Student: What surface does this nanobody cover on its target, a DUF402 domain-containing protein from Bacillota?

The target sequence is: MNVDYIDFKTVSLTSKLDTSIGAELQLTQTGKVSVKLPEEWSGFAFLYLNIVIHDPEDKYFVFDITTETVIKLPDDVKEFSEEAMNAGMEIAQDKTFEAIRGISVAMGINELDLSGK

The starting nanobody is: EVQLVESGGGLVQAGGSLRLSCAASGFSFSASSMDWYRQAPGKQRVVVASIDFLGSTDYSNSVKGRFTISRDNAKNTVYLQMNSLKPEDTAVYYCAAEAFDPETLETVRYWGQGTQVTVSS

Backbone model:
């Protein structure tokens, strides 16, 4: 299914970095997703990704971001389906990972890599 | 229609191993969080392992180091590798998913039918 990317926003961001660390951190990441549809079917869907990147003990680094990605389904599609969810998630993840990389640079740290290596 | 179908349960001697599988359909598996729960006779259903859509895992203290949850998004399947099994692990094991339901337009929790695991001494 072809879906159109419409808009992307970072809707929440919280982070902590303890600069007293003298070594590389091993980081882990967790994620949650939800979808919101307008009350009336319009072909638009709102995907919310929450990603938390942190050291396992939350001692030195926490990065907690929530994003909103807006997609538009083809006009002949009358309901939000599994196929639409899969297509929308591909877009939402790409946009969110791009935002995380950009924000990490602005924070003065190495680019965050969600592959964990 | 959302379906979660567990398999791989059975009778095994203490110290043995089993691998449970849960085949999923009717929702976006790759966007879901998946869990294994268990319910021993006369007890409440409790979570033993969880895996999110990024592949991050969490375990109860009672199974940590012995059980491993994994997922294969290409096969829409979540697994539970159970090693060093004890009689106390005897339970019905349930697959669960937290996923968007396109019929209700809500994120909901879905349950499988369960598979019996019996560990004999």
């Amino acid at each position: 299914m072809n879906v159109d990317y419409i808009d992307f926003k970072t809707v929440s961001l919280t982070s902590k970095l303890d600069t007293s660390i003298g070594a590389e951190l091993q980081l882990t990441q967790t994620g949650k997703v939800s979808v919101k549809l307008p009350e009336e079917w319009s072909g638009f869907a709102f995907l919310y990704l929450n990603i938390v990147i942190h050291d396992p003990e939350d001692k030195y680094f926490v990065f907690d971001i929530t994003t909103e990605t807006v997609i538009k389904l083809p006009d002949d599609v009358k309901e939000f389906s599994e196929e639409a969810m899969n297509a929308g998630m591909e877009i939402a993840q790409d946009k969110t990972f791009e935002a995380i990389r950009g924000i990490s640079v602005a924070m003065g740290i190495n680019e965050l890599d969600l592959s964990g290596k | 229609e959302v379906q979660l179908v567990e398999s791989g349960g059975g009778l095994v001697q203490a110290g043995g191993s089993l691998r449970l599988s849960c085949a999923a359909s009717g929702f976006s598996f790759s966007a879901s969080s998946m869990d294994w729960y268990r319910q021993a006779p006369g007890k409440q259903r409790v979570v033993v392992a969880s895996i999110d859509f990024l592949g991050s895992t969490d375990y109860s203290n009672s199974v940590k180091g012995r059980f491993t949850i994994s997922r294969d998004n290409a096969k829409n399947t979540v697994y539970l590798q159970m090693n060093s099994l004890k009689p106390e692990d005897t339970a019905v094991y349930y697959c669960a998913a937290e996923a968007f339901d396109p019929e209700t337009l809500e994120t909901v929790r879905y349950w499988g039918q369960g598979t019996q695991v019996t560990v004999s001494s």

Tutor: It covers a largely hydrophobic patch where strands meet a helix and nearby loops. All structures and changes in binding here are predictions, not measurements. Numbering runs sequentially along each chain, without an antibody scheme.

Student: With the start as our baseline, what does p.Ser28Arg do in CDR1?

Tutor: This mutant is a far poorer predicted binder. Ser28 lies against target Met85 and hydrogen-bonds to Asn86, whereas the arginine version has no reliable placement. A long, charged side chain probably cannot fit where the small hydroxyl does.

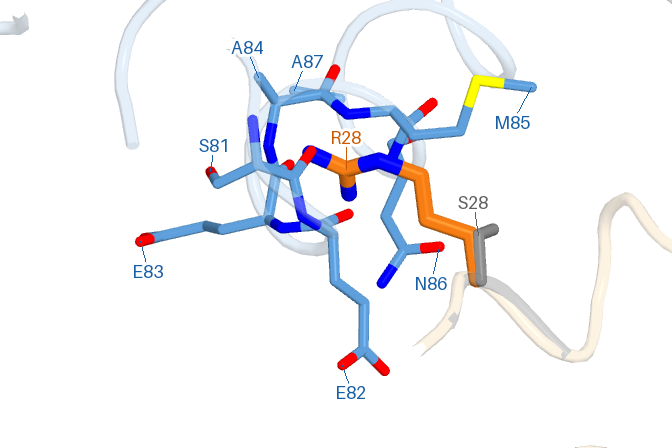
The p.Ser28Arg mutant is overlaid on the baseline pose, with the old side chain gray, the new one orange, and target residues including Met85 and Asn86 blue. In every panel, a dashed line is a polar contact in that particular model; the text counts only contacts that most of the models share.

Student: What about p.Phe53Ser with p.Leu54Glu in CDR2?

Tutor: The pair ranks far worse. Phe53 contacts target Gly31, Lys32, Val33, Met89 and Gln93, while Leu54 covers target Gln29, Thr30, Gly31, Ile51 and Phe97. No convincing complex emerges for the mutant, plausibly because polar replacements leave this greasy patch poorly covered.

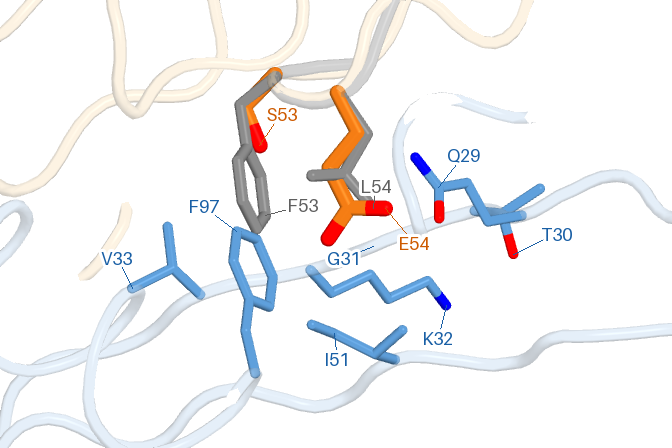
The edits p.Phe53Ser and p.Leu54Glu are overlaid on the baseline pose near target Val33, Ile51 and Phe97.

Student: And p.Gly26Asp in CDR1?

Tutor: It is predicted to be harmful. Gly26 only grazes target Glu82, and the mutant's position is uncertain. Repulsion between two acidic side chains could be responsible, as could lost glycine flexibility.

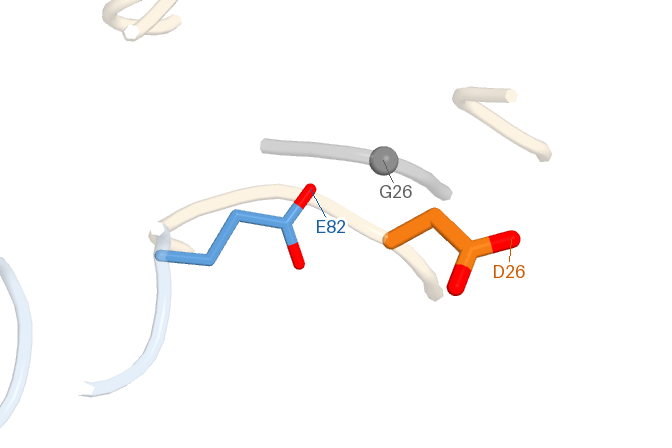
The p.Gly26Asp edit is shown beside target Glu82.

Student: How do p.Ser30Lys in CDR1 and p.Leu105Tyr in CDR3 fare?

Tutor: They make a better predicted binder, which becomes the baseline. Ser30 hardly reaches target Asn86, but the longer lysine rests against it. Tyr105 keeps leucine's contact with target Leu37, and binder Phe53 gains target Leu49. Fuller packing may explain the gain, though neither edit can be credited alone.

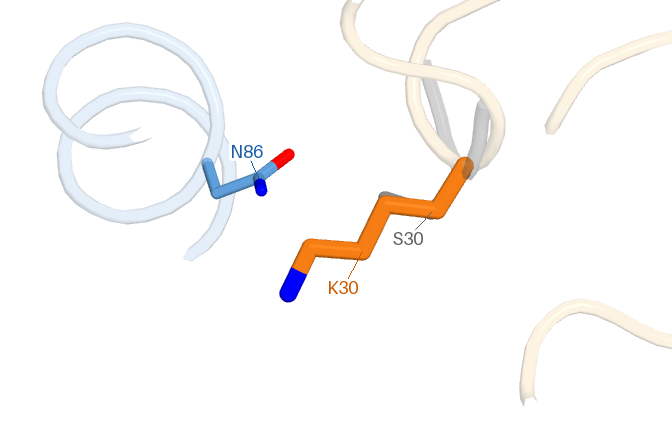
The p.Ser30Lys edit appears with target Asn86.

Student: What happens with p.Phe100Ile in CDR3?

Tutor: The edit is computed to be favorable and is carried forward. Phe100 touches target Val35, Leu37 and Phe80; isoleucine keeps Val35 and trades the others for Ser34 and Met85. Binder Ala31 also gains target Val33, and binder Tyr105 gains target Phe80. The smaller, branched hydrophobe seems to let its neighbors settle closer.

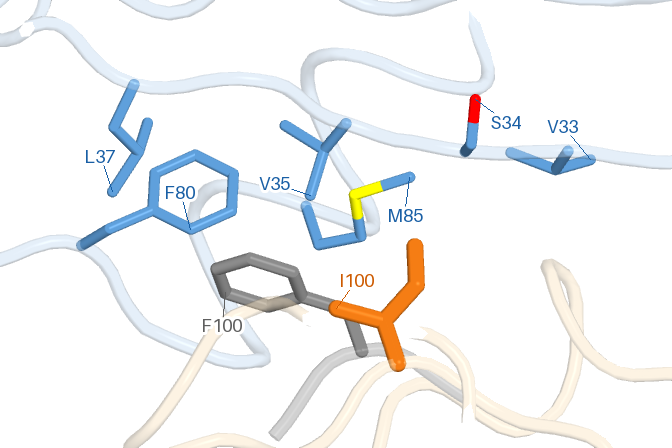
The p.Phe100Ile edit is shown among target Ser34, Val35, Leu37, Phe80 and Met85.

Student: What of p.Asp52Ser with p.Phe53Val in CDR2?

Tutor: By the model, this mutant is much less likely to bind. Asp52 lies against target Thr30 and hydrogen-bonds to the Gly31 backbone, while binder Phe53 now reaches target Leu49 and Ile51. The mutant cannot be placed dependably. Its shorter side chains may lack the reach for those interactions.

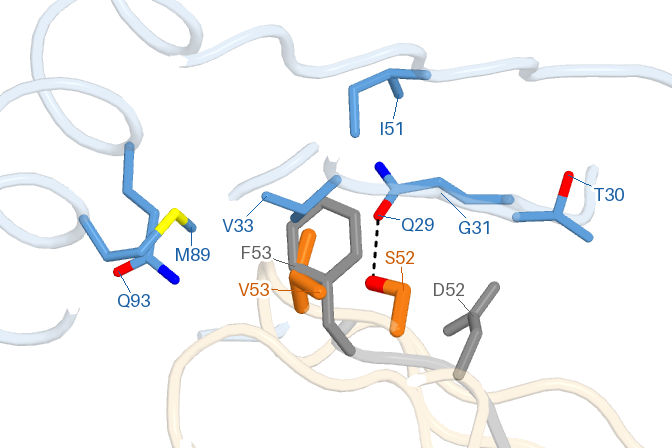
The edits p.Asp52Ser and p.Phe53Val appear near target Thr30, Gly31, Ile51 and Met89.

Student: And p.Phe27Gly in CDR1?

Tutor: It ranks far worse. Phe27 only brushes target Glu82, so direct contacts do not explain why the mutant lacks a credible pose. The ring may support the shape of CDR1, which glycine would loosen.

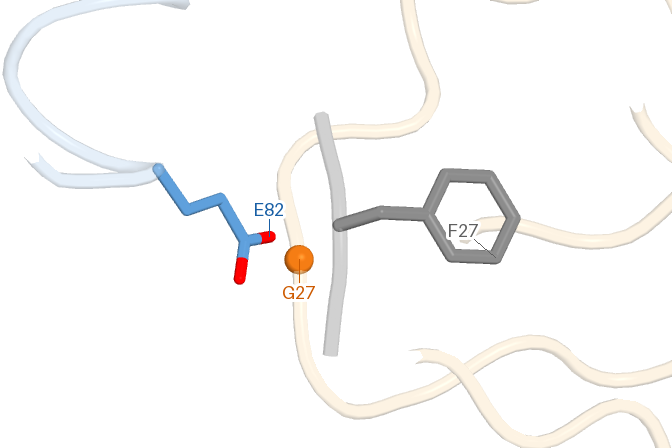
The p.Phe27Gly mutant is overlaid on the baseline pose beside target Glu82.

Student: Suppose p.Phe53Ser comes with p.Tyr105Arg?

Tutor: That is computed to be strongly unfavorable. It removes the Phe53 ring from between the target's strands and helix, and puts a charge where Tyr105 meets target Leu37 and Phe80. The resulting arrangement is uncertain, but lost hydrophobic packing is a likely cause.

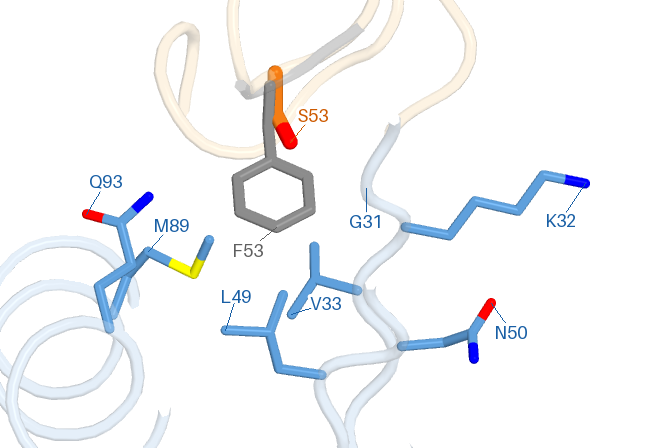
The p.Phe53Ser edit is shown with target Val33, Leu49, Met89 and Gln93.

Student: How about p.Lys30Tyr with p.Leu54Asn?

Tutor: This is a much poorer predicted binder. Lys30 rests on target Asn86, hydrogen-bonds to its backbone and forms a salt bridge with target Glu90. The mutant has no trustworthy pose. Tyrosine cannot make that salt bridge, and asparagine probably suits target Ile51 and Phe97 less well than leucine, but the effects cannot be separated.

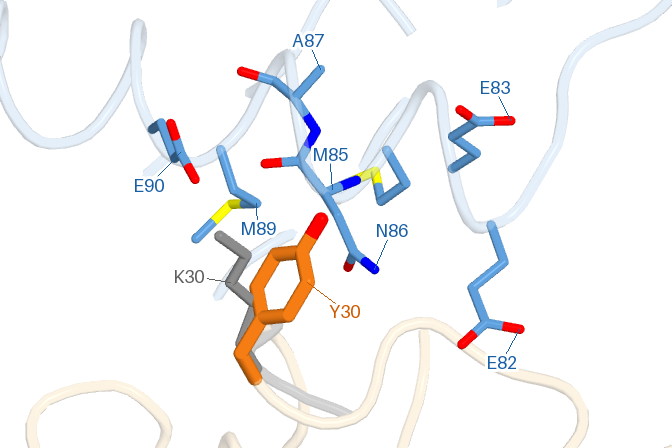
The p.Lys30Tyr edit is overlaid on the baseline pose near target Asn86, Met89 and Glu90.

Student: What does p.Ser33Asp do in CDR1?

Tutor: It ranks worse. Ser33 scarcely meets target Gly31, while the aspartate forms a salt bridge with target Lys32, as binder Glu98 now does too. However, binder Asp52 loses its packing against target Thr30. Clustering acidic groups and stripping away their water may cost more than the salt bridges return.

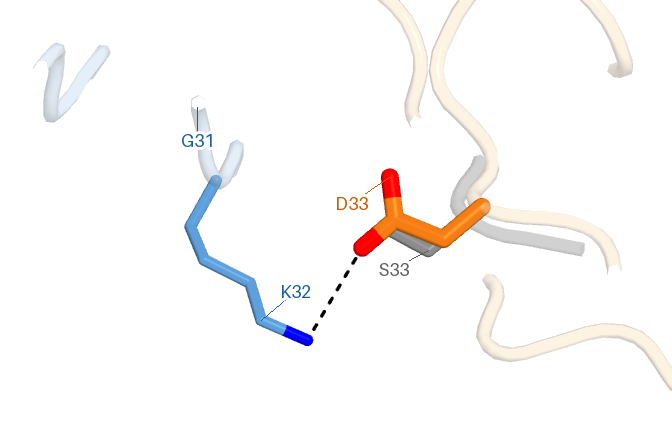
The p.Ser33Asp edit appears beside target Gly31 and Lys32.

Student: And p.Phe53Glu with p.Leu54Ser?

Tutor: Together they are predicted to be very harmful. The baseline side chains cover target Val33, Leu49, Ile51, Met89 and Phe97, and their replacements yield no well-defined complex. A carboxylate and a small hydroxyl are presumably poor partners for such a nonpolar surface.

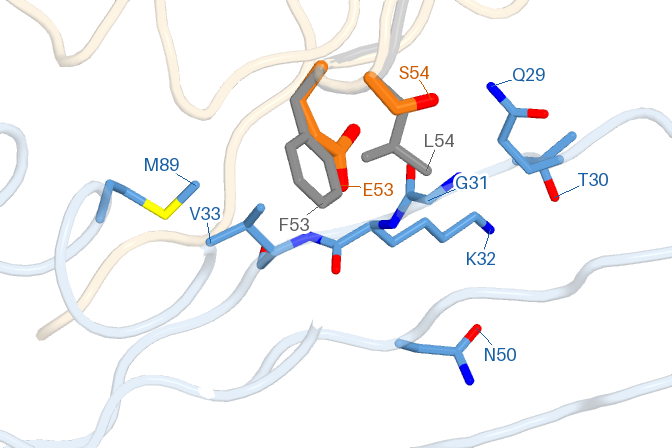
The edits p.Phe53Glu and p.Leu54Ser are overlaid on the baseline pose near target Gly31, Val33 and Met89.

Student: What comes of p.Ser28His with p.Thr107Tyr?

Tutor: The mutant ranks far worse. Ser28 fits against target Met85 and Asn86, while Thr107 in CDR3 only skims target Val33 and Ser34. The new contacts cannot be read with confidence. Crowding at binder position 28 would fit both histidine and the earlier arginine, though the tyrosine may contribute.

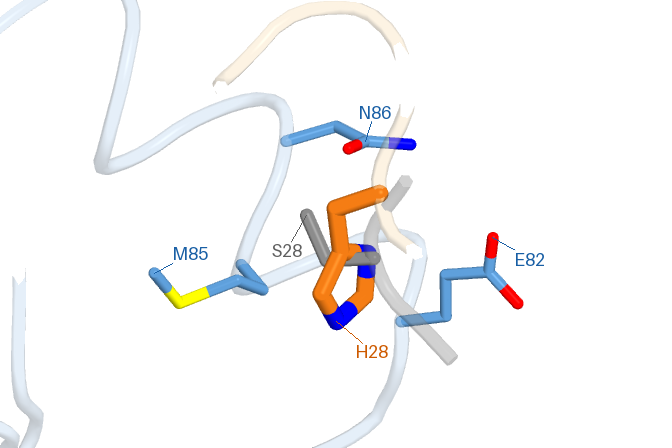
The p.Ser28His edit is shown with target Glu82, Met85 and Asn86.

Student: How does p.Leu54Phe with p.Ile100Phe compare?

Tutor: It is computed to be strongly unfavorable. Phe54 touches the same target residues as leucine, and Phe100 returns to target Val35, Leu37 and Phe80. Binder Ala31, Phe53 and Tyr105 lose target Val33, Gln93 and Phe80, respectively. This reverses a helpful edit, and the bulkier rings may hold neighboring residues off the surface.

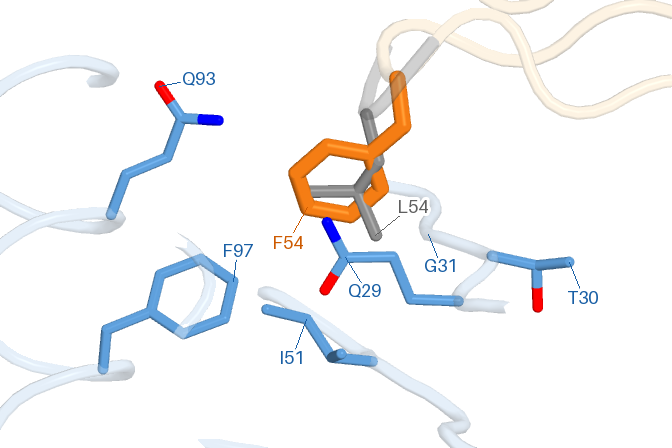
The p.Leu54Phe edit appears among target Gln29, Thr30, Ile51 and Phe97.

Student: What about p.Lys30Leu with p.Tyr105Gly?

Tutor: This mutant is more likely to bind, by the model, and becomes the baseline. Leu30 gives up lysine's interactions with target Asn86 and Glu90 to lie against Met89. Gly105 only grazes target Val35 and Leu37, losing tyrosine's packing, but binder Pro102 gains target Ser81. A nonpolar partner for methionine or a more adaptable CDR3 could outweigh the losses.

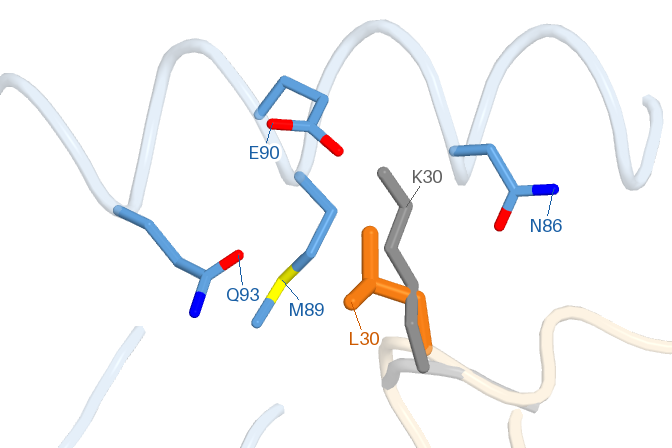
The p.Lys30Leu edit is shown near target Asn86, Met89 and Glu90.

Student: And p.Phe53Tyr with p.Gly105Met?

Tutor: The result is a poorer predicted binder. Tyr53 keeps most of phenylalanine's contacts but loses target Leu49 and Ile51. Met105 reaches target Leu37 and Phe80, and binder Leu30 and Ile100 gain target Asn86 and Val33, respectively, while binder Pro102 loses target Ser81. The hydroxyl may keep the ring out of its nonpolar recess, although the methionine could also matter.

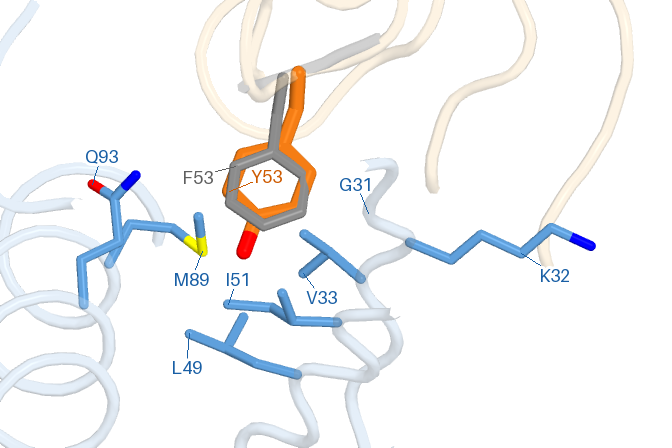
The p.Phe53Tyr edit appears with target Val33, Leu49, Ile51 and Met89.

Student: What do p.Phe27Tyr and p.Ala31Ser do in CDR1?

Tutor: They are predicted to be harmful. Tyr27 still just brushes target Glu82, and Ser31 keeps alanine's contacts with target Val33, Met85 and Met89. Binder Leu30 shifts from target Met89 to Asn86, and binder Phe53 loses target Ile51. A serine hydroxyl among hydrophobic side chains may disturb the packing, but its effect is not isolated.

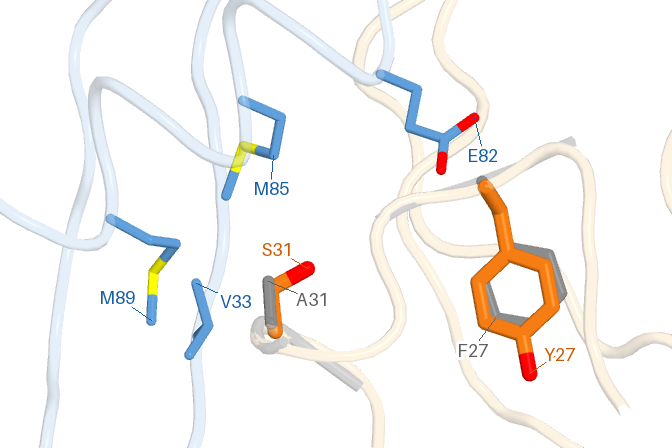
The edits p.Phe27Tyr and p.Ala31Ser are shown with target Val33, Glu82, Met85 and Met89.

Student: Which design is best overall?

Tutor: The baseline carrying p.Ser30Leu, p.Phe100Ile and p.Leu105Gly relative to the start. It ranks far better than the start, and its interface is predicted with confidence.

Its sequence is: EVQLVESGGGLVQAGGSLRLSCAASGFSFLASSMDWYRQAPGKQRVVVASIDFLGSTDYSNSVKGRFTISRDNAKNTVYLQMNSLKPEDTAVYYCAAEAIDPETGETVRYWGQGTQVTVSS

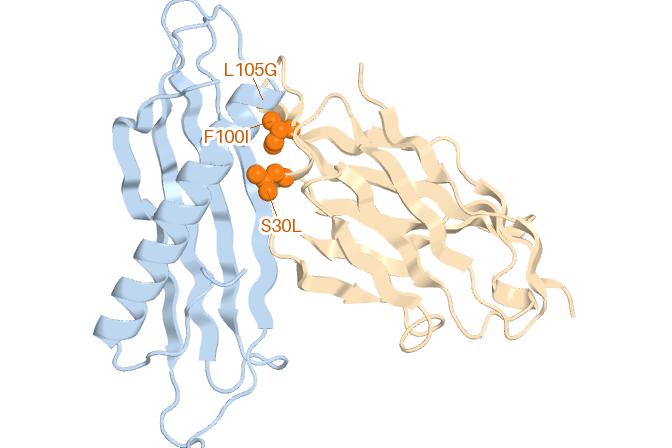
The whole final complex shows the target in pale blue and the binder in pale orange, with side chains that differ from the start as orange spheres.

Student: So what does this target want from a binder?

Tutor: The predictions favor a hydrophobic center in CDR2, with Phe53 against target Val33, Leu49, Ile51 and Met89, and Leu54 against target Ile51 and Phe97. Beside them, binder Asp52 and Ser56 hydrogen-bond to the target backbone at Gly31 and Gln29.

In CDR1 they favor small residues at 28 and 31 against the helix, leucine at 30 beside target Met89, and Phe27, perhaps for loop shape. In CDR3 they prefer isoleucine over phenylalanine at 100, next to target Ser34 and Val35, while binder position 105 can do without a side chain, at least alongside Leu30.

They argue against smaller or polar replacements at binder positions 53 and 54, bulk at 28, and aspartate at 26 or 33, though much of that evidence comes from paired edits. On this surface, close nonpolar fit appears to matter more for predicted binding than added salt bridges.